Designing a minibinder against a GldM C-terminal domain protein

A tryptophan on a beta strand is the most distinctive residue of this site, surrounded by small side chains and charged loops. The target is a gliding motility-associated protein GldM C-terminal domain-containing protein from Chitinophagaceae.

Target sequence: MNVLYIGVNNPVTIAASGGGDDKVNVSISGGAGSISKVGAGKYIVKVGQQSDDCKITVSVDGKVAGVSQFRVRQIPGAQATVGGAISGDNVPAATFRAQGGVAAWIKDFPFDLKYTVTQFTFSTDTDGGDIAETTCTGNAFSPRAMQIIRTQVKAGKTVYIDNIRVQGEDGRNVKVPSLVYYIK

Starting 63-residue minibinder: QRLERWAGGLVLVERTERGRLFVLRPDGDVIPVFLRPDVSDEEAERVLEESYEFYLRYKARRR

Predicted starting complex, target first:
């Protein structure tokens, strides 16, 4: 993958041959980037500006040994999930009832970043024809949400998770897209 | 207990007072599954199988 992400340490492995590690020089251009050695053949790249033309140049003993081009992108936005299902999925009732709450993830993203759901609103249609709704603080279903899940969430119902906020390691709280699940 | 036998590379079980957090890593992807604290190991295995099925359907929808 030739993508570097703003806001994370991007690990890069550079193998040197024919001169030992002390003759390897590595440089970066573009993306407002910097590169630091953290071990033999191991480097951390930090970038700060979106770019389609960031290049890492490897030189051995004064001669260019390779040039690699990278795209620099912002981290994709976090998304929410219940049990690994995506919005619009059909979810078996027993599977939904086993869930403890809402989790955050970034699909197709190679880094394991810590995101925490801090708030969401749970709702579902009921046998009586009205909507049952409750707001949960944190990532776990509240006791009231769990009671609604136990008594109302069954085949044929629709579950909504709205007003979902997640917090990353920087402490900022952001809203992410809502979820809808069709219970089967 | 650790669930070691998933075709998709189940890796992590963490247990807290608020629930049991599992992380599935099929083909390098990361899927968090947060279950109730009172779910038995047997039930957890069944539910994790279904979470893996969600992943398979998601991948099948992609071109």
């Amino acid at each position: 993958m030739n993508v570097l992400y703003i806001g994370v340490n991007n690990p890069v492995t550079i193998a040197a041959s024919g001169g030992g590690d002390d003759k390897v020089n590595v440089s970066i251009s573009g993306g407002a980037g910097s590169i630091s050695k953290v071990g033999a053949g191991k480097y951390i790249v930090k970038v700060g500006q979106q770019s389609d033309d960031c290049k890492i140049t490897v030189s051995v003993d004064g001669k260019v040994a390779g040039v690699s081009q990278f795209r620099v992108r912002q981290i994709p936005g976090a998304q929410a999930t219940v049990g690994g299902a995506i919005s619009g999925d059909n979810v078996p009732a027993a599977t939904f009832r086993a869930q403890g709450g809402v989790a955050a993830w970034i699909k197709d993203f190679p880094f394991d970043l810590k995101y925490t759901v801090t708030q969401f609103t749970f709702s579902t249609d009921t046998d009586g024809g009205d909507i049952a709704e409750t707001t949960c603080t944190g990532n776990a279903f509240s006791p009231r949400a769990m009671q609604i899940i136990r008594t109302q969430v069954k085949a044929g119902k629709t579950v909504y998770i709205d007003n979902i906020r997640v917090q990353g390691e920087d402490g900022r709280n952001v809203k992410v897209p809502s979820l809808v699940y069709y219970i089967k | 207990q650790r669930l070691e036998r998933w075709a998709g590379g189940l890796v992590l079980v963490e247990r807290t007072e608020r629930g049991r957090l599992f992380v599935l890593r099929p083909d390098g992807d990361v899927i968090p599954v947060f279950l109730r604290p009172d779910v038995s190991d047997e039930e957890a295995e069944r539910v994790l199988e279904e979470s893996y099925e969600f992943y398979l359907r998601y991948k099948a929808r992609r071109r």

All structures and binding changes here are computed, not measured. Each design makes two binder substitutions in the template, meaning the best design so far. Residues numbered above 63 always belong to the target.

1. Is predicted binding weaker or stronger with valine 39 to alanine and arginine 62 to valine? Much weaker. In the template, loop residue Val39 rests against target Ala98, and helical Arg62 forms a salt bridge with target Asp108. The variant cannot be placed reliably, so blaming the loss of either contact is only an inference.

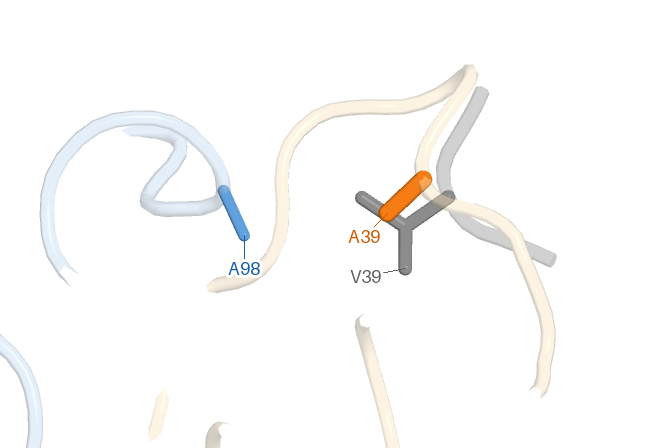
Valine 39 to alanine beside target Ala98, with the old side chain gray, the new one orange and target residues blue. Each close-up shows one of several predicted models, with close polar atoms joined by dashes; the text follows the consensus of the predictions, so the two can differ.

2. What affinity change is expected from arginine 18 to glutamate and proline 32 to glutamine? An increase. Pro32, in the binder's third strand, lies against target Thr81, Ala103 and Trp105. Gln32 instead pairs backbones with Ala104 and hydrogen-bonds to the main chain of Ala104 and Tyr115, while binder Gly28 and Asp29 gain bonds nearby. Proline lacks a backbone NH, so replacing it plausibly improves strand pairing, though the effect is not isolated. Loop position 18 loses its hydrogen bond to target Asn139. Both substitutions enter the template.

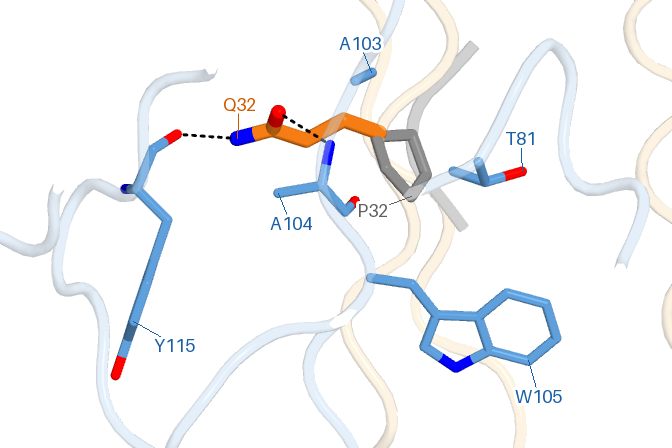
Proline 32 to glutamine among target Thr81, Ala103, Ala104, Trp105 and Tyr115.

3. What is the modelled effect on binding of aspartate 29 to leucine and isoleucine 31 to arginine? Strongly negative. Loop residue Asp29 hydrogen-bonds to target Trp105 and the Asp108 backbone, whereas leucine merely touches Asp108. Strand position 31 trades packing against Trp105 for a bond to the Gly84 backbone. Backbone pairing at binder Gly28 and Val30 also disappears, suggesting that the whole segment loosens.

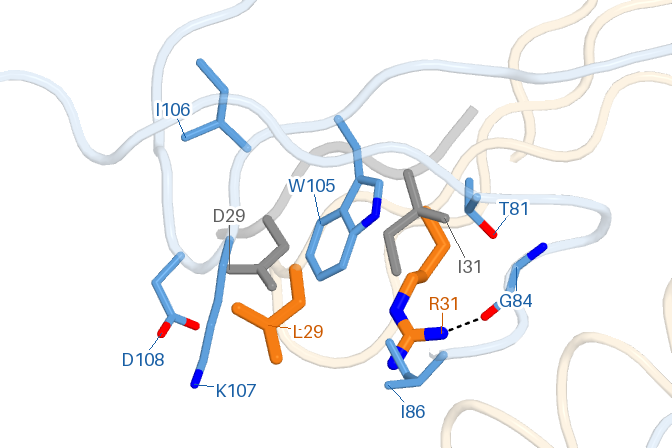
Aspartate 29 to leucine and isoleucine 31 to arginine near target Gly84, Trp105 and Asp108.

4. Which is predicted to bind more tightly, the template or the design with phenylalanine 34 to valine and arginine 36 to lysine? The template. Both positions keep their backbone pairing, but Val34 on the strand no longer reaches target Ala140, and Lys36 in the following loop lacks arginine's bond to the Arg97 backbone. Shorter reach at either position may be responsible.

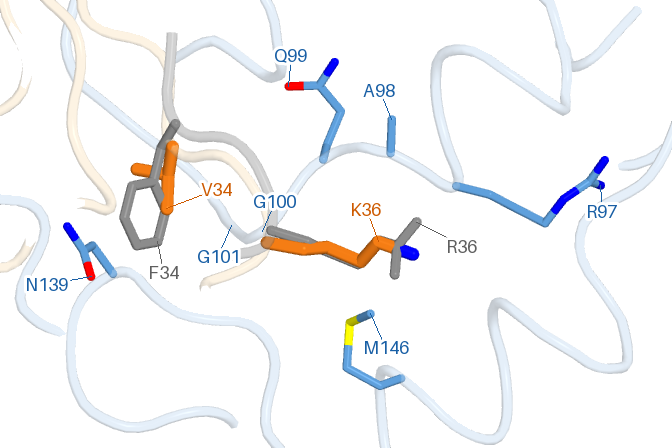
Phenylalanine 34 to valine and arginine 36 to lysine near target Arg97, Gly100, Asn139 and Met146.

5. Does modelled binding grow weaker or stronger with valine 33 to alanine and glutamate 50 to glutamine? Weaker. Strand position 33 still touches target Gly83, and helix position 50 keeps its bond to Thr95 while losing contact with Pro92. Farther away, binder Gly28 and Asp29 each lose a hydrogen bond, which these small local changes do not readily explain.

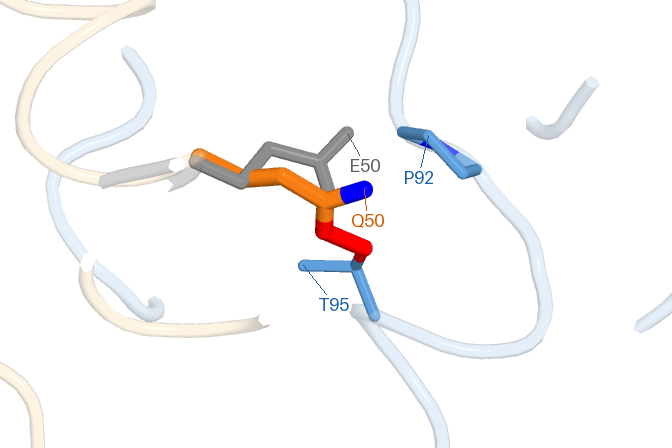
Glutamate 50 to glutamine beside target Pro92 and Thr95.

6. How is affinity expected to change with glutamine 32 to arginine and tyrosine 58 to arginine? It falls sharply. Arg32 gains a salt bridge with target Asp112 but gives up the bonds to Ala104 and Tyr115. On the helix, Arg58 still contacts target Ile86 and Trp105, without tyrosine's bond to Lys107. The new charge pair apparently cannot offset these losses.

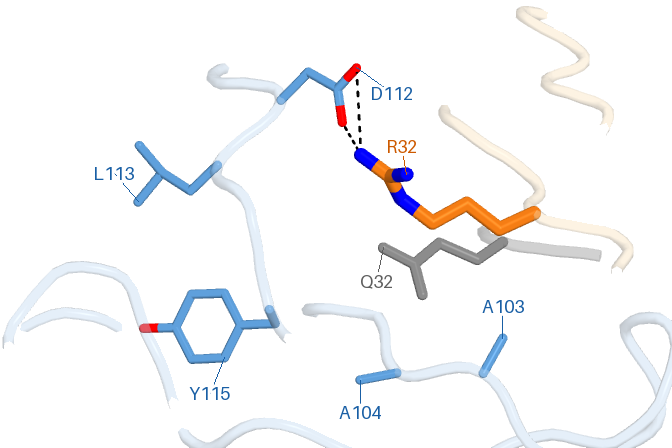
Glutamine 32 to arginine near target Ala104, Asp112 and Tyr115.

7. What effect on binding is predicted for aspartate 29 to tyrosine and glutamine 32 to phenylalanine? A strongly negative one. Aromatic rings replace two polar side chains that bond to target Trp105 and nearby backbone. No dependable bound arrangement emerges, so lost bonds and crowding remain conjectures.

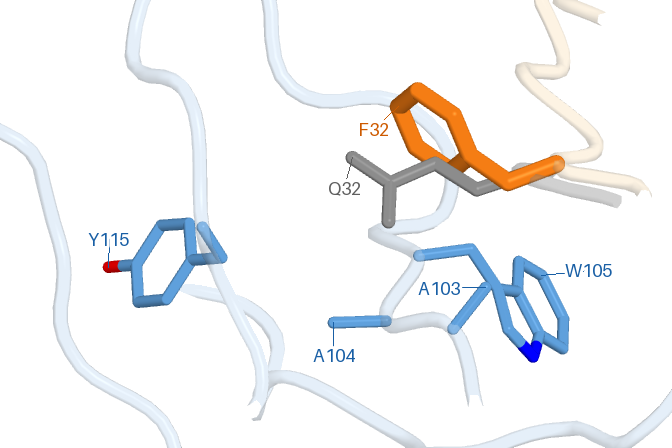
Glutamine 32 to phenylalanine near target Ala104, Trp105 and Tyr115.

8. Compare the template with the design carrying aspartate 29 to glutamate and phenylalanine 54 to leucine: which has tighter computed binding? The template, by far. Glu29 keeps the bond to target Trp105 but not the one to the Asp108 backbone. Helical Phe54 covers target Gly84, Ala85 and Val91, while leucine reaches only Ala85. Preserving charge and hydrophobicity seems insufficient when shape changes.

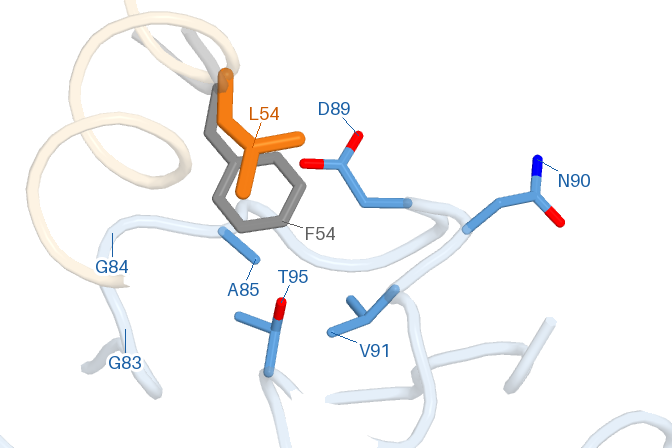
Phenylalanine 54 to leucine near target Gly84, Ala85 and Val91.

9. Is the binder expected to hold more weakly or more strongly with arginine 36 to phenylalanine and glutamate 50 to arginine? Far more weakly. Arg36 bonds to the target's Arg97 backbone, which a phenyl ring cannot do, and Glu50 bonds to Thr95. The variant's placement is too uncertain to show what either replacement touches.

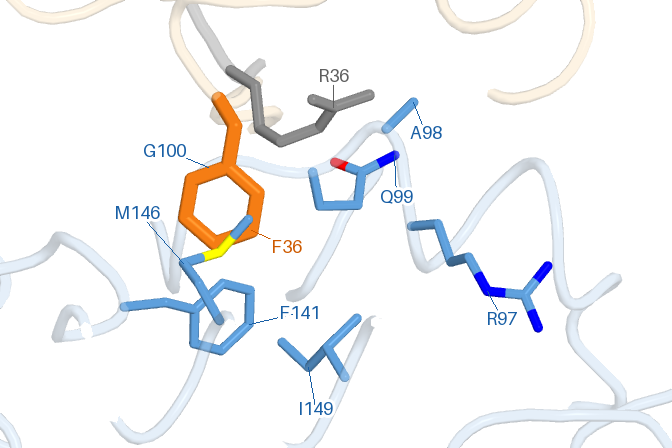
Arginine 36 to phenylalanine, overlaid on the template's pose, near target Arg97, Ala98 and Met146.

10. What is the expected affinity change for leucine 10 to phenylalanine and valine 30 to threonine? An increase. On the strand, Thr30 retains valine's backbone pairing and packing with target Ile106 and adds a bond to the Phe109 backbone. Binder Arg25 also gains contacts with target Pro110. Threonine's hydroxyl on a valine-like shape is the likelier cause, since loop position 10 makes no lasting target contact before or after, but Phe10 could act indirectly. Both substitutions are carried forward.

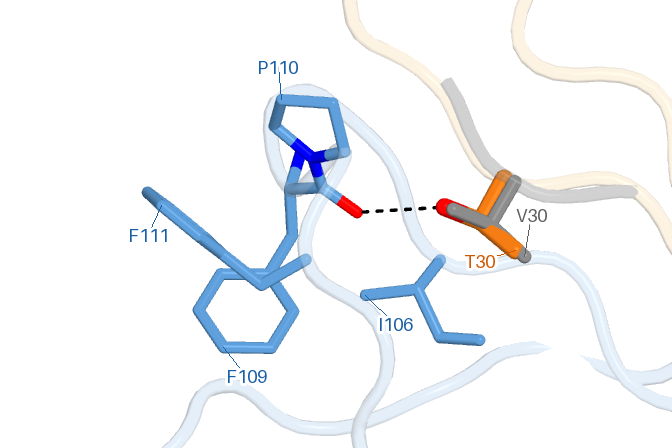
Valine 30 to threonine among target Ile106, Phe109, Pro110 and Phe111.

11. What is the computed effect on binding of phenylalanine 54 to tyrosine and tyrosine 58 to arginine? Negative. Tyr54 loses contact with target Val91 and Pro92, perhaps because its hydroxyl suits that nonpolar patch poorly. Arg58 forms a salt bridge with target Asp89 but leaves Trp105 and Lys107. Binder Thr30 also loses its bond to Phe109.

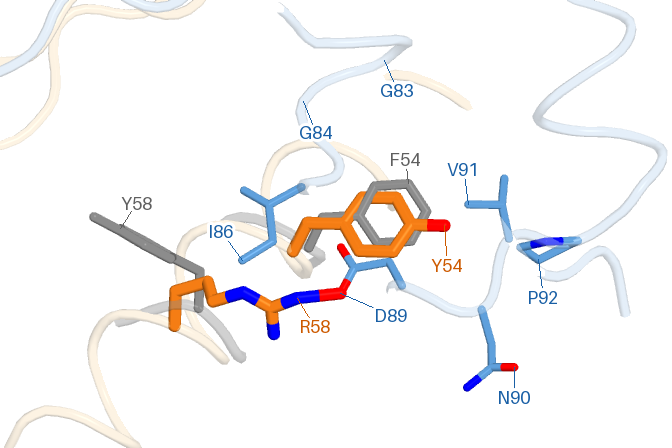
Phenylalanine 54 to tyrosine and tyrosine 58 to arginine near target Ile86, Asp89, Val91 and Pro92.

12. Which is modelled as the tighter binder, the design with glycine 28 to valine and glutamine 32 to valine, or the template? The template, by a wide margin. Loop position 28 keeps its backbone bond to target Phe109 and adds contact with Asp108. Val32 only touches Ala103, forfeiting all of glutamine's hydrogen bonds, which makes it the more likely culprit.

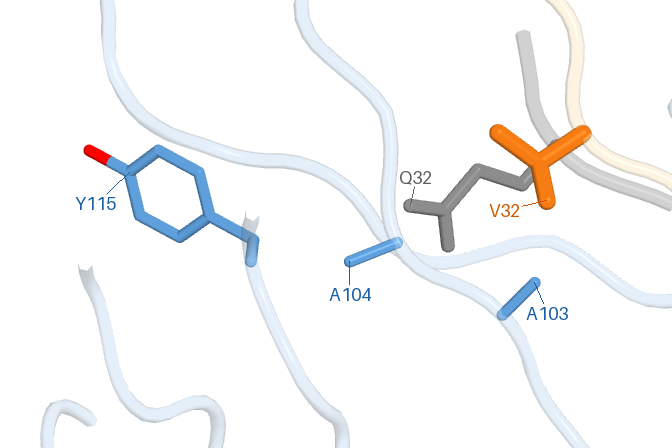
Glutamine 32 to valine beside target Ala103, Ala104 and Tyr115.

13. Do aspartate 29 to tyrosine and phenylalanine 34 to asparagine make predicted binding weaker or stronger? Much weaker. Tyr29 lies against target Trp105 and Lys107 without aspartate's hydrogen bonds. Asn34 holds on to Gly100 but loses the ring's contacts with Gly101, Asn139 and Ala140. The strand thus appears to lose support at both ends.

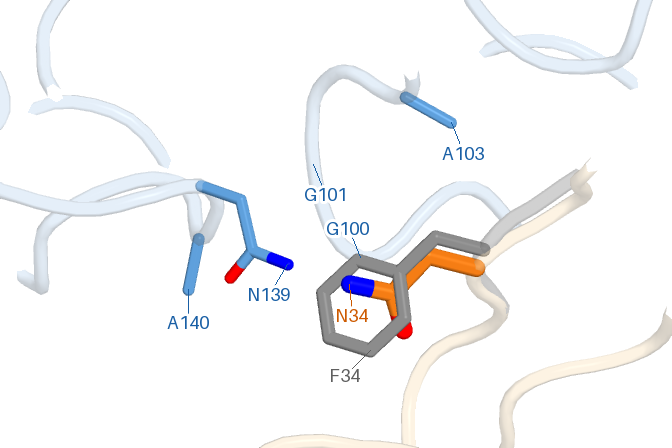
Phenylalanine 34 to asparagine near target Gly100, Gly101, Asn139 and Ala140.

14. What happens to expected affinity with aspartate 29 to leucine and valine 39 to glycine? It decreases. Leu29 preserves the packing and removes a negative charge near target Asp108, but sacrifices both hydrogen bonds. Gly39 loses contact with Ala98, and binder Arg25 and Thr30 each lose a bond. Any relief of repulsion seems to be outweighed.

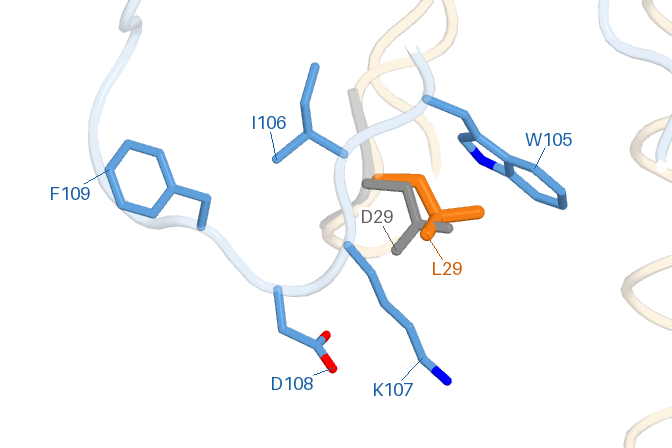
Aspartate 29 to leucine near target Trp105, Lys107 and Asp108.

15. What is the predicted effect on binding of serine 51 to leucine and tyrosine 58 to aspartate? Strongly negative. Helical Ser51 bonds to the target's Gly83 backbone, whereas leucine simply rests against Gly83 and Thr95. Asp58 keeps tyrosine's packing partners and forms a salt bridge with Lys107. Binder Phe54 loses contact with Gly84, so extra bulk at position 51 may shift the helix, though losing the ring at 58 could also matter.

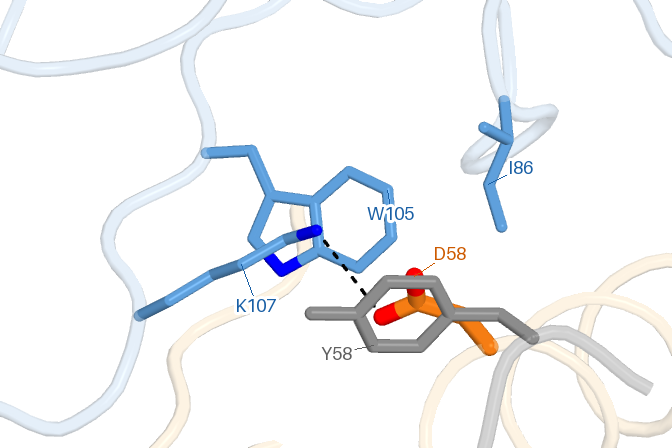
Tyrosine 58 to aspartate near target Ile86, Trp105 and Lys107.

Design 10 is the best overall, with a confidently modelled interface and far better predicted binding than the start. It carries arginine 18 to glutamate, proline 32 to glutamine, leucine 10 to phenylalanine and valine 30 to threonine.

Final sequence: QRLERWAGGFVLVERTEEGRLFVLRPDGDTIQVFLRPDVSDEEAERVLEESYEFYLRYKARRR

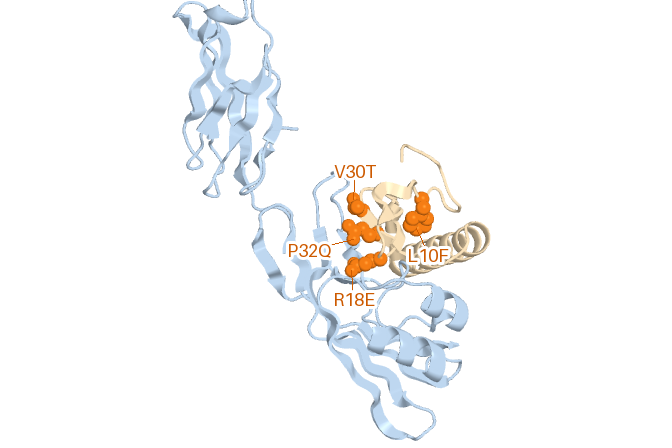
The final complex, with the target pale blue, the binder pale orange and side chains that differ from the start as orange spheres.

The predictions favor a binder whose residues 28 to 36 pair with the target's backbone and reinforce that pairing through side-chain hydrogen bonds: aspartate at 29, threonine at 30, glutamine at 32 and arginine at 36. They also favor nonpolar packing, with Ile31 against target Trp105, Val39 against Ala98, and phenylalanines at 34 and 54 over patches rich in glycine and alanine. On the helix, they prefer a small polar Ser51 and an aromatic, hydrogen-bonding Tyr58.

Because substitutions come in pairs, each individual preference is an inference. Together, the predictions argue against proline in the pairing strand, replacing the polar anchors with hydrophobic side chains, shrinking the interface rings, and giving up existing hydrogen bonds for a new salt bridge.